# Designing a minibinder for a pentatricopeptide repeat protein

The target is a pentatricopeptide repeat-containing protein from Mesangiospermae.

Target sequence: MLMMLARNKMIEGARQVWMDLRSEDVRFDQHTYGDIVRAFCDGGLLDLGMEFYDDMRSSSDPPLSLPFRVILKGLIPFPELREKVKQDFLELFPDMIVYDPPDDLL

Starting binder: MESEEQIAIIIILLSVIIPLLLRSPSYVLRILQSDKRYQKYKYSPKEKAIIEADKIEIYRTYKESMKRRKRLVKKLYKKIEKKIKKVKKQ

The two are predicted to dock like this:
Amino acid sequence: MLMMLARNKMIEGARQVWMDLRSEDVRFDQHTYGDIVRAFCDGGLLDLGMEFYDDMRSSSDPPLSLPFRVILKGLIPFPELREKVKQDFLELFPDMIVYDPPDDLL
Amino acid sequence: MESEEQIAIIIILLSVIIPLLLRSPSYVLRILQSDKRYQKYKYSPKEKAIIEADKIEIYRTYKESMKRRKRLVKKLYKKIEKKIKKVKKQ
């Protein structure tokens, strides 16, 4: 109960910060998105991390490989989401090589 | 509608985000390469060249991103200052 209330307040605070930055026309570049998404994944706020990932994907900025690689490494504990993001990465960068070994080697 | 508790939570969030944004590109690349699983998988010379070209582009674009983050970090510090002042008034 108490941990759920603290988590919900953290989510609300993060959304408020996000809305404040957007109202000031602050835009994240793709590397900044990658680092932010990874931090939320590492912090146990996976739903919010994936909301930022969706916002990264909707950005008008050209995609970059490192944000995906940073996120993919953070999603190792979550194989369904990791496979989805991996498919997005390889669709955008079909010539790129995934650095991580296949999940069956973990 | 900002309670004192919500303001404190926002200050904590911003205080955690700022060091994240100040990471160097070499630190981020080291984290990506820290897993020894790459040593188990043998890449062809062509694949190794692709990987090395990708690392070079990663380093360059991330370094440029670090230069552009300066304004964002300044804005975040200003928001922290404003939130601290609100807590003192409440």

All structures and binding outcomes here are computed predictions, and none has been measured.

## Candidate 1

Problem: The binder's Lys79, in helix 4, rests on target Leu21 and forms a salt bridge with Glu24. Would you estimate that Lys79Met strengthens, weakens or preserves binding?

Solution: It strengthens binding, by this estimate, and becomes the running best. Met79 lies against target Val17, Asp20 and Leu21. Covering this partly nonpolar patch is probably worth more than the lost charge pair.

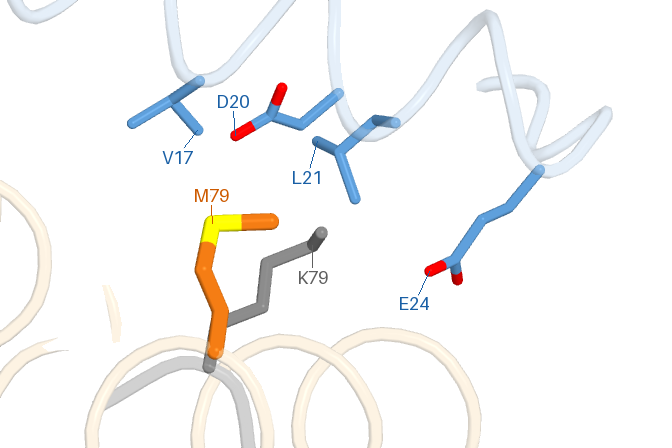
Lys79Met, with the old side chain gray, the new one orange, and target Val17, Asp20, Leu21 and Glu24 blue. Dashes in these pictures mark polar contacts in a single prediction; the text follows the consensus of the predictions, so the two can differ.

## Candidate 2

Problem: Binder Gln6, in helix 1, grazes target Glu12, Gly13 and Gln16. Could Gln6Glu give a tighter hold?

Solution: No, the predicted hold stays similar, and the change is dropped. Glu6 makes no lasting contact, and the glutamine apparently has little to lose.

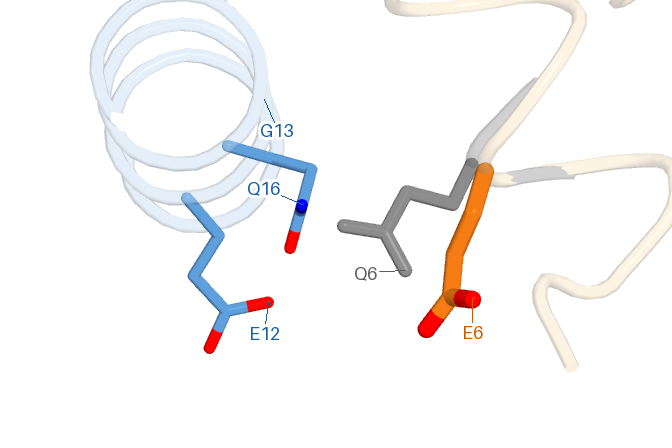
Gln6Glu beside target Glu12, Gly13 and Gln16.

## Candidate 3

Problem: Binder Ile9 and Leu20, in helix 1, touch target Lys9, Met10 and Asp35 between them, and loop residue Tyr43 touches target Ile97. In helix 4, Arg68 engages the target's Arg27 backbone, Asp29 and Asp61. Is Ile9Gln + Leu20Asn + Tyr43Met + Arg68Asn going to bind worse?

Solution: Yes, worse in the prediction. The binder shifts, Gln9 loses target Met10, and Asn68 only brushes target Asp29. Short, neutral asparagine cannot replace arginine's salt bridge to target Asp61, which may explain part of the loss.

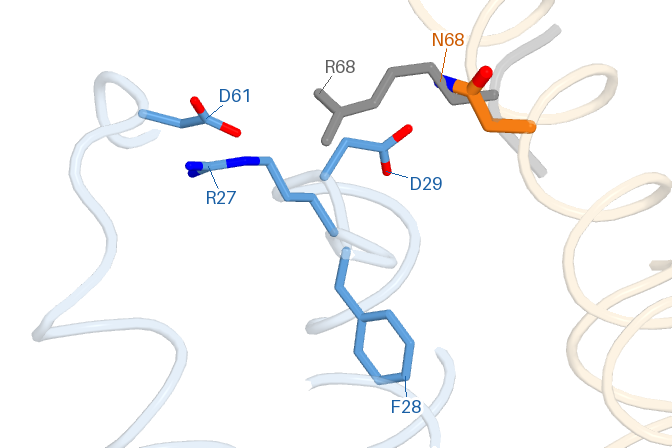
Arg68Asn with target Arg27, Phe28, Asp29 and Asp61.

## Candidate 4

Problem: In binder helix 1, Gln6 skims the target, Leu13 covers target Met10, Gly13 and Ala14, and Leu14 meets target Val17. Glu47, in helix 4, touches target Ile97. How does Gln6Ile + Leu13Ile + Leu14Phe + Glu47Ala look for binding?

Solution: Unremarkable, with predicted binding about unchanged, so the running best stays. Ile6, Phe14 and Ala47 find no stable partners, but the binder shifts, bringing Ile13 onto target Val17 and Ile12 onto the patch Leu13 vacates. One nonpolar side chain seems to stand in for another.

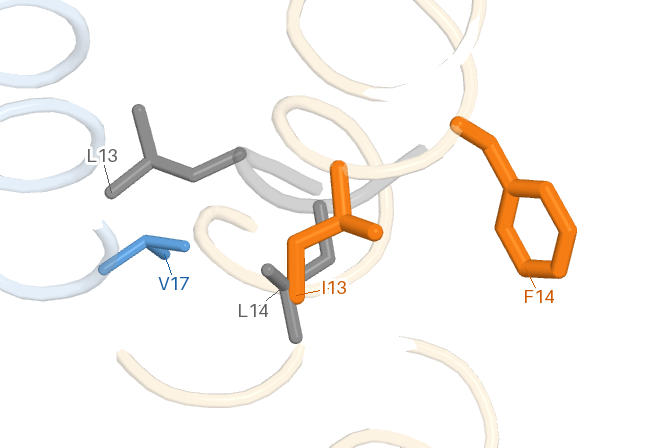
Leu13Ile + Leu14Phe near target Val17, with the old binder overlaid on the new pose.

## Candidate 5

Problem: Binder Leu13 sits on target Met10, Gly13 and Ala14. Val28, in helix 2, has no regular partner, and Ile50, in helix 4, touches target Met96. Does Leu13Ala + Val28Glu + Ile50Ala strengthen, weaken or preserve binding?

Solution: It strengthens predicted binding, and all three changes carry forward. Ala13 still fits against target Gly13 and Ala14, while Ala50 meets target Tyr99. Glu28 hydrogen-bonds to target His31, despite the like charge of target Asp35 nearby. Either the new bond or the reduced bulk could be helping.

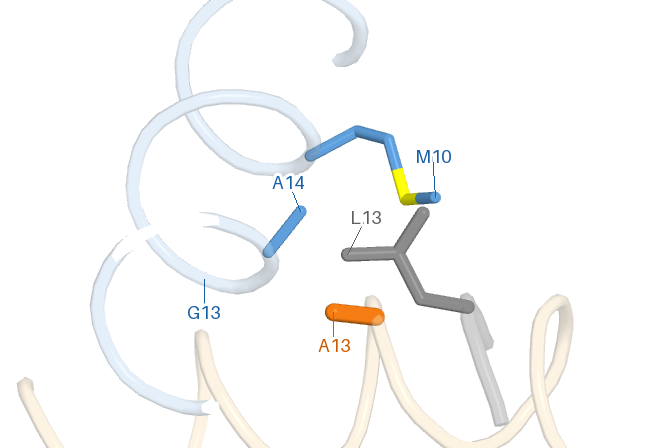
Leu13Ala against target Met10, Gly13 and Ala14.

## Candidate 6

Problem: In binder helix 3, Tyr38 and Lys40 lightly touch target Leu105 and Asp104, respectively. Leu76, in helix 4, leans on target Leu21. Could Tyr38Trp + Lys40Phe + Leu76Arg tighten the hold?

Solution: No, the predicted hold is far looser. No reliable placement of the binder emerges, so there are no new contacts to read. Putting a charge against nonpolar target Leu21 is one plausible cause.

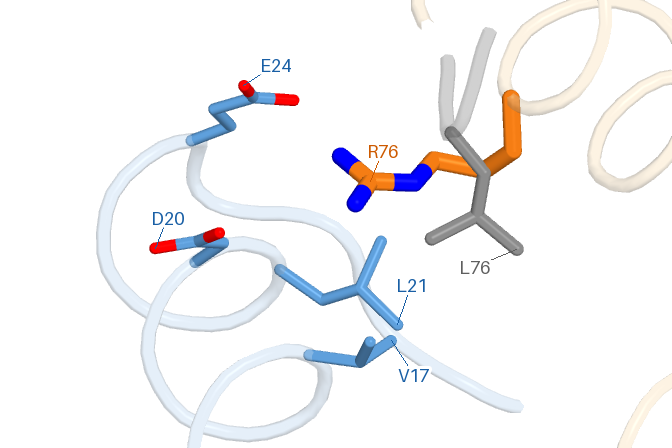
Leu76Arg with target Val17, Asp20, Leu21 and Glu24.

## Candidate 7

Problem: Binder loop residue Tyr41 lies on target Pro102 and hydrogen-bonds to Asp104. In helix 4, Lys46 grazes target Ile97 and Ile58 meets target Leu66. Is Tyr41Met + Lys46Val + Ile58Leu going to bind worse?

Solution: Yes, it is predicted to bind worse. Val46 settles on target Ile97 and Leu58 keeps target Leu66, but Met41 loses touch. The missing tyrosine ring and hydroxyl are the likeliest cost.

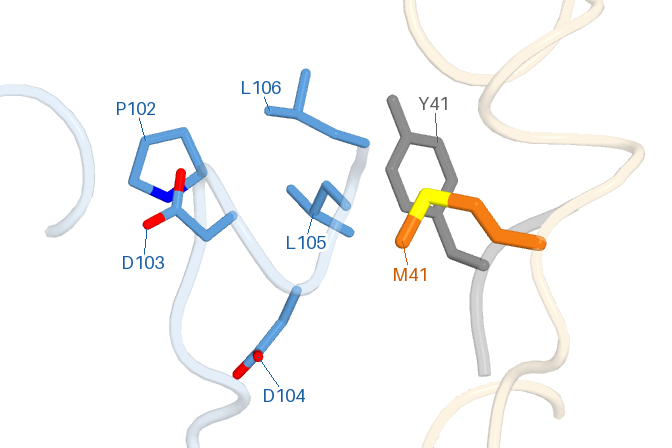
Tyr41Met beside the target stretch from Pro102 to Leu106.

## Candidate 8

Problem: Binder loop residue Tyr27 touches target Leu66, Pro101 and Leu106 and hydrogen-bonds to Tyr99. Binder Tyr41 holds target Pro102 and Asp104, Lys46 skims target Ile97, and Met79 covers target Asp20 and Leu21. How does Tyr27Trp + Tyr41Glu + Lys46Ala + Met79Leu look?

Solution: Poor; modelled binding deteriorates. Trp27 and Glu41 both disengage, and Leu79 keeps only target Asp20. Losing both tyrosines probably loosens the grip on the target's tail, whose aspartates may also repel Glu41.

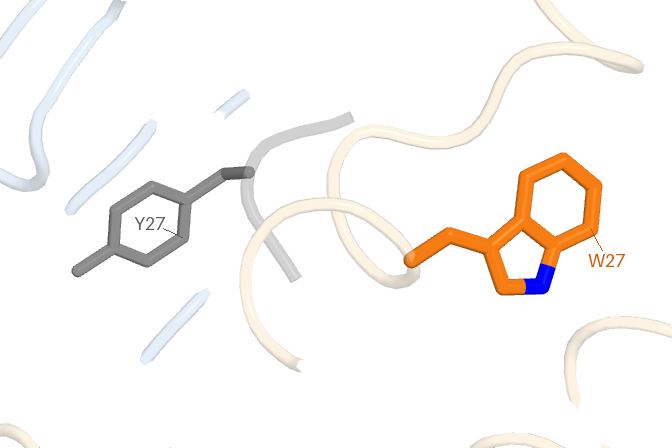
Tyr27Trp, with the old binder overlaid on the new pose and no target residue near enough to draw.

## Candidate 9

Problem: Pro25, in a binder loop, rests against target His31. What is your estimate for Pro25Asn: stronger, weaker or preserved binding?

Solution: Weaker, by this estimate. Asn25 leaves target His31 and only brushes Asp35 and Leu105 on the target. Proline probably supplies both a compact contact surface and stiffness for the loop.

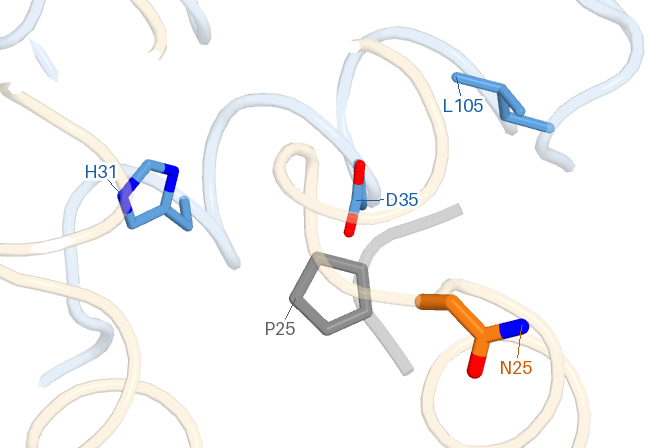
Pro25Asn with target His31, Asp35 and Leu105.

## Candidate 10

Problem: Binder Ile10, in helix 1, touches target Gln16. In helix 4, Asp54 hydrogen-bonds to target Ser65 and Tyr99 and pairs with target Arg69. The binder's own Arg69 bonds to target His31, Thr32 and Asp35, while Leu72 covers target Leu21 and Phe28. Could Ile10Val + Asp54Tyr + Arg69Met + Leu72Ala give a tighter hold?

Solution: No, the computed hold is much looser. The binding arrangement is too uncertain to interpret, but removing charge pairs and trimming a nonpolar contact plausibly undermines helix 4's attachment.

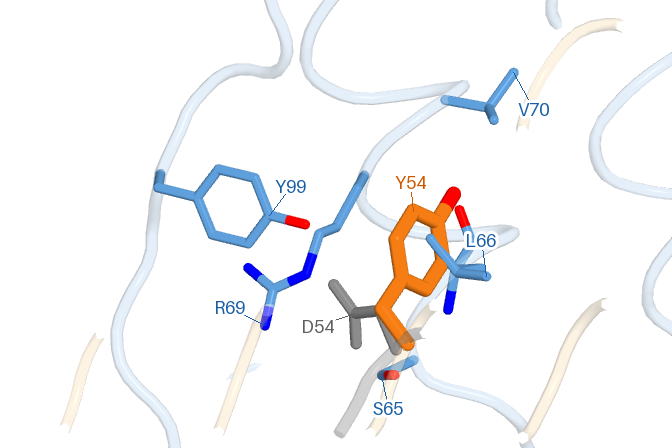
Asp54Tyr overlaid on the earlier pose, with target Ser65, Leu66, Arg69, Val70 and Tyr99.

## Candidate 11

Problem: Binder Ile58, in helix 4, sits against target Leu66. Is the Ile58Phe variant going to bind worse?

Solution: No, about equally in the prediction, and the running best stands. Phe58 keeps target Leu66 and also reaches His31. The site seems to have room for a ring without rewarding it.

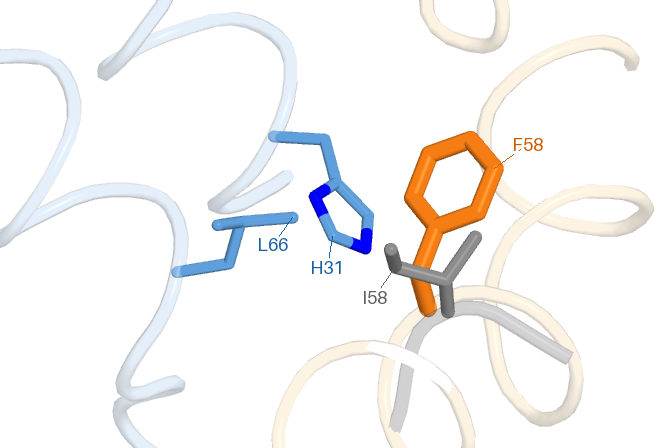
Ile58Phe with target His31 and Leu66.

## Candidate 12

Problem: Binder Leu14 and Ala50 touch target Val17 and Tyr99, respectively. In helix 4, binder Arg69 and Lys83 form salt bridges with target Asp35 and Asp20. How does Leu14Arg + Ala50Tyr + Arg69Asn + Lys83Asp look?

Solution: Very poor; predicted binding deteriorates sharply. Arg14 pairs with target Asp20, and Tyr50 spreads over target Met96, Ile97 and Tyr99. However, Asn69 retains only a hydrogen bond to target Thr32, and Asp83 disengages. The lost salt bridges may outweigh the gains.

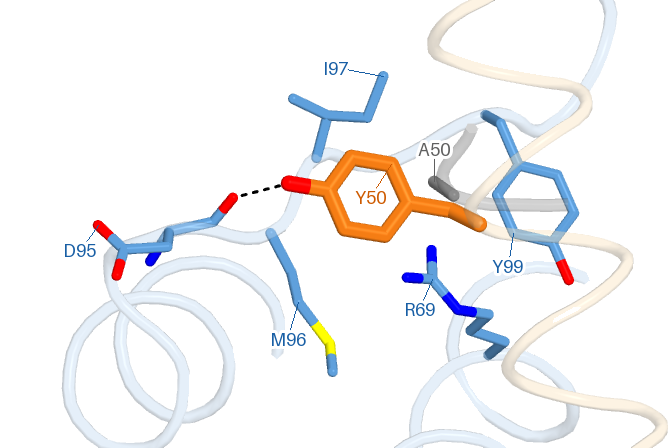
Ala50Tyr among target Arg69, Asp95, Met96, Ile97 and Tyr99.

## Candidate 13

Problem: In binder helix 4, Glu57 hydrogen-bonds to the target backbone at Ser65 and Leu66, Arg68 pairs with target Asp61, and Leu76 meets target Leu21. Does Glu57Arg + Arg68Asp + Leu76Ala strengthen, weaken or preserve binding?

Solution: It weakens binding greatly, by this estimate, and no trustworthy complex emerges. Both charge reversals are suspects: arginine cannot accept hydrogen bonds as glutamate does, and Asp68 would face an acidic patch.

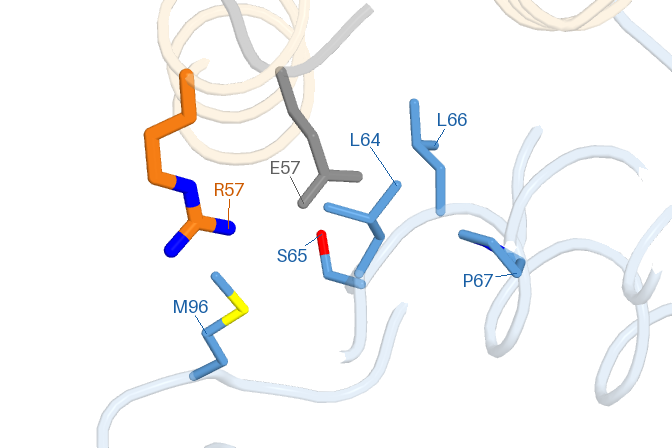
Glu57Arg overlaid on the earlier pose, with target Leu64, Ser65, Leu66, Pro67 and Met96.

## Candidate 14

Problem: Binder Arg37, in helix 3, pairs with target Asp104. In helix 4, binder Arg69 and Lys75 pair with target Asp35 and Glu24, and Leu76 touches target Leu21. Could Arg37Thr + Arg69Gln + Lys75Glu + Leu76Phe tighten the hold?

Solution: No, the modelled hold is far looser. The binder shifts and those salt bridges vanish, although Phe76 reaches target Val17 as well as Leu21. Stripping positive charge from opposite these acidic residues is a likely cause.

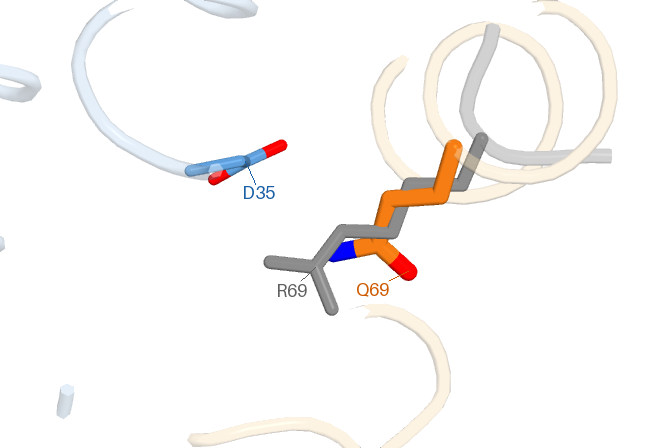
Arg69Gln near target Asp35, with the old binder overlaid on the new pose.

## Candidate 15

Problem: Binder Arg37 pairs with target Asp104, Asp54 bonds to target Ser65, Arg69 and Tyr99, and Leu76 rests on target Leu21. Is Arg37Ser + Asp54Glu + Leu76Ser going to bind worse?

Solution: Yes, far worse in the prediction. The binder moves, and the serines make little or no contact. Glu54 keeps target Ser65 and Arg69 but loses Tyr99 and Leu66. Its extra length may fit badly, though the serines could equally be responsible.

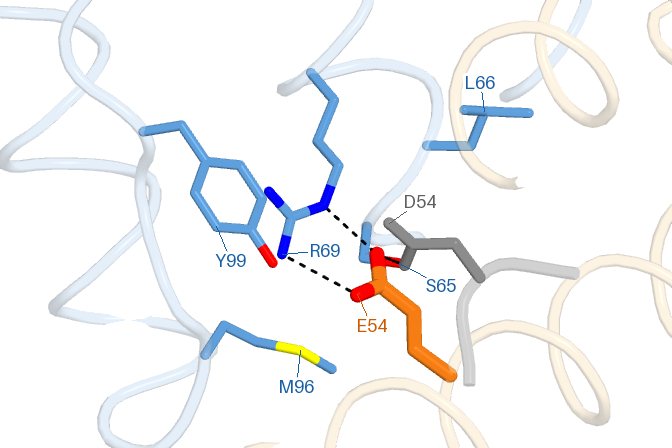
Asp54Glu with target Ser65, Leu66, Arg69, Met96 and Tyr99.

## Candidate 16

Problem: Binder Glu28 hydrogen-bonds to target His31, Glu57 grips target Leu64 through Leu66, and Arg68 engages target Phe28, Asp29 and Asp61. How does Glu28Arg + Glu57Pro + Arg68Lys look?

Solution: Very poor; computed binding falls steeply. The binder shifts, with Pro57 off the target and Arg28 and Lys68 making only glancing contact. Proline cannot reproduce glutamate's hydrogen bonds and may also distort helix 4.

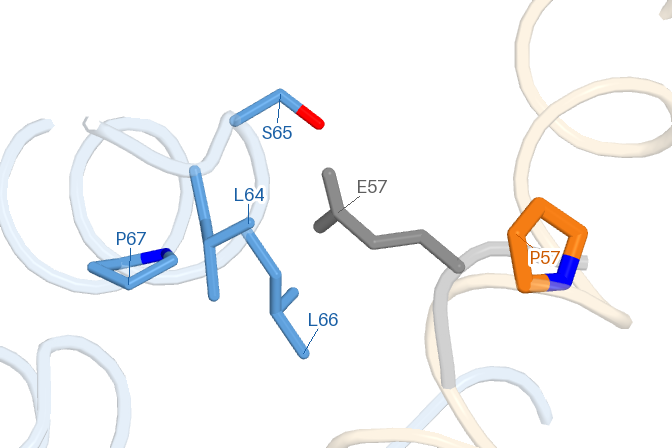
Glu57Pro beside target Leu64, Ser65, Leu66 and Pro67.

## Candidate 17

Problem: In binder helix 1, Ile9 touches target Lys9 and Glu12, and Leu20 touches target Ile36 and Ala39. In helix 2, Leu29 has no regular partner, while Arg30 holds target Leu105 and Leu106. Does Ile9Gly + Leu20Ile + Leu29Lys + Arg30Lys strengthen, weaken or preserve binding?

Solution: It strengthens binding, by this estimate, and becomes the running best. Ile20 lies on target Asp35 and Ile36, while Gly9 and Lys30 only skim the surface. Binder Gln6 gains a hydrogen bond to target Gln16, and binder Ile17 reaches target Ile36. Helix 1 may sit better, but the contacts do not clearly explain the gain.

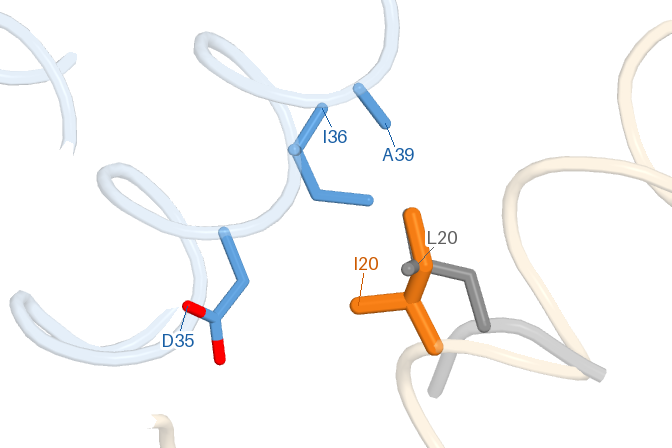
Leu20Ile with target Asp35, Ile36 and Ala39.

## What the predictions favor

Candidate 17 is the overall best, with far better predicted binding than the start. It carries Ile9Gly + Leu13Ala + Leu20Ile + Val28Glu + Leu29Lys + Arg30Lys + Ile50Ala + Lys79Met.

Final binder: MESEEQIAGIIIALSVIIPILLRSPSYEKKILQSDKRYQKYKYSPKEKAAIEADKIEIYRTYKESMKRRKRLVKKLYKMIEKKIKKVKKQ

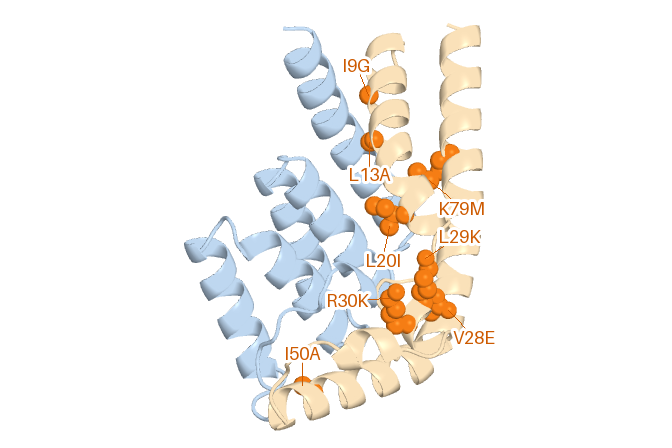
The final complex, with the target pale blue, the binder pale orange and side chains that differ from the start as orange spheres.

The predictions favor a helix 4 with well-matched charges: Asp54 facing target Ser65, Arg69 and Tyr99, Glu57 on the target backbone at Ser65 and Leu66, and arginines at 68 and 69 facing target Asp61 and Asp35. Farther along, they favor nonpolar Leu72, Leu76 and Met79 around target Leu21. Of these, only Met79 is tested alone; the rest are inferred from grouped changes.

Elsewhere in the binder, they favor Pro25 and, less certainly, the loop tyrosines at 27 and 41. Helix 1 is more adaptable, accepting small residues at 9 and 13 with nonpolar ones at 17 and 20, and position 58 takes isoleucine or phenylalanine. The changes to avoid are neutralizing or reversing helix 4's paired charges, putting proline within that helix, and placing small or polar side chains against target Leu21.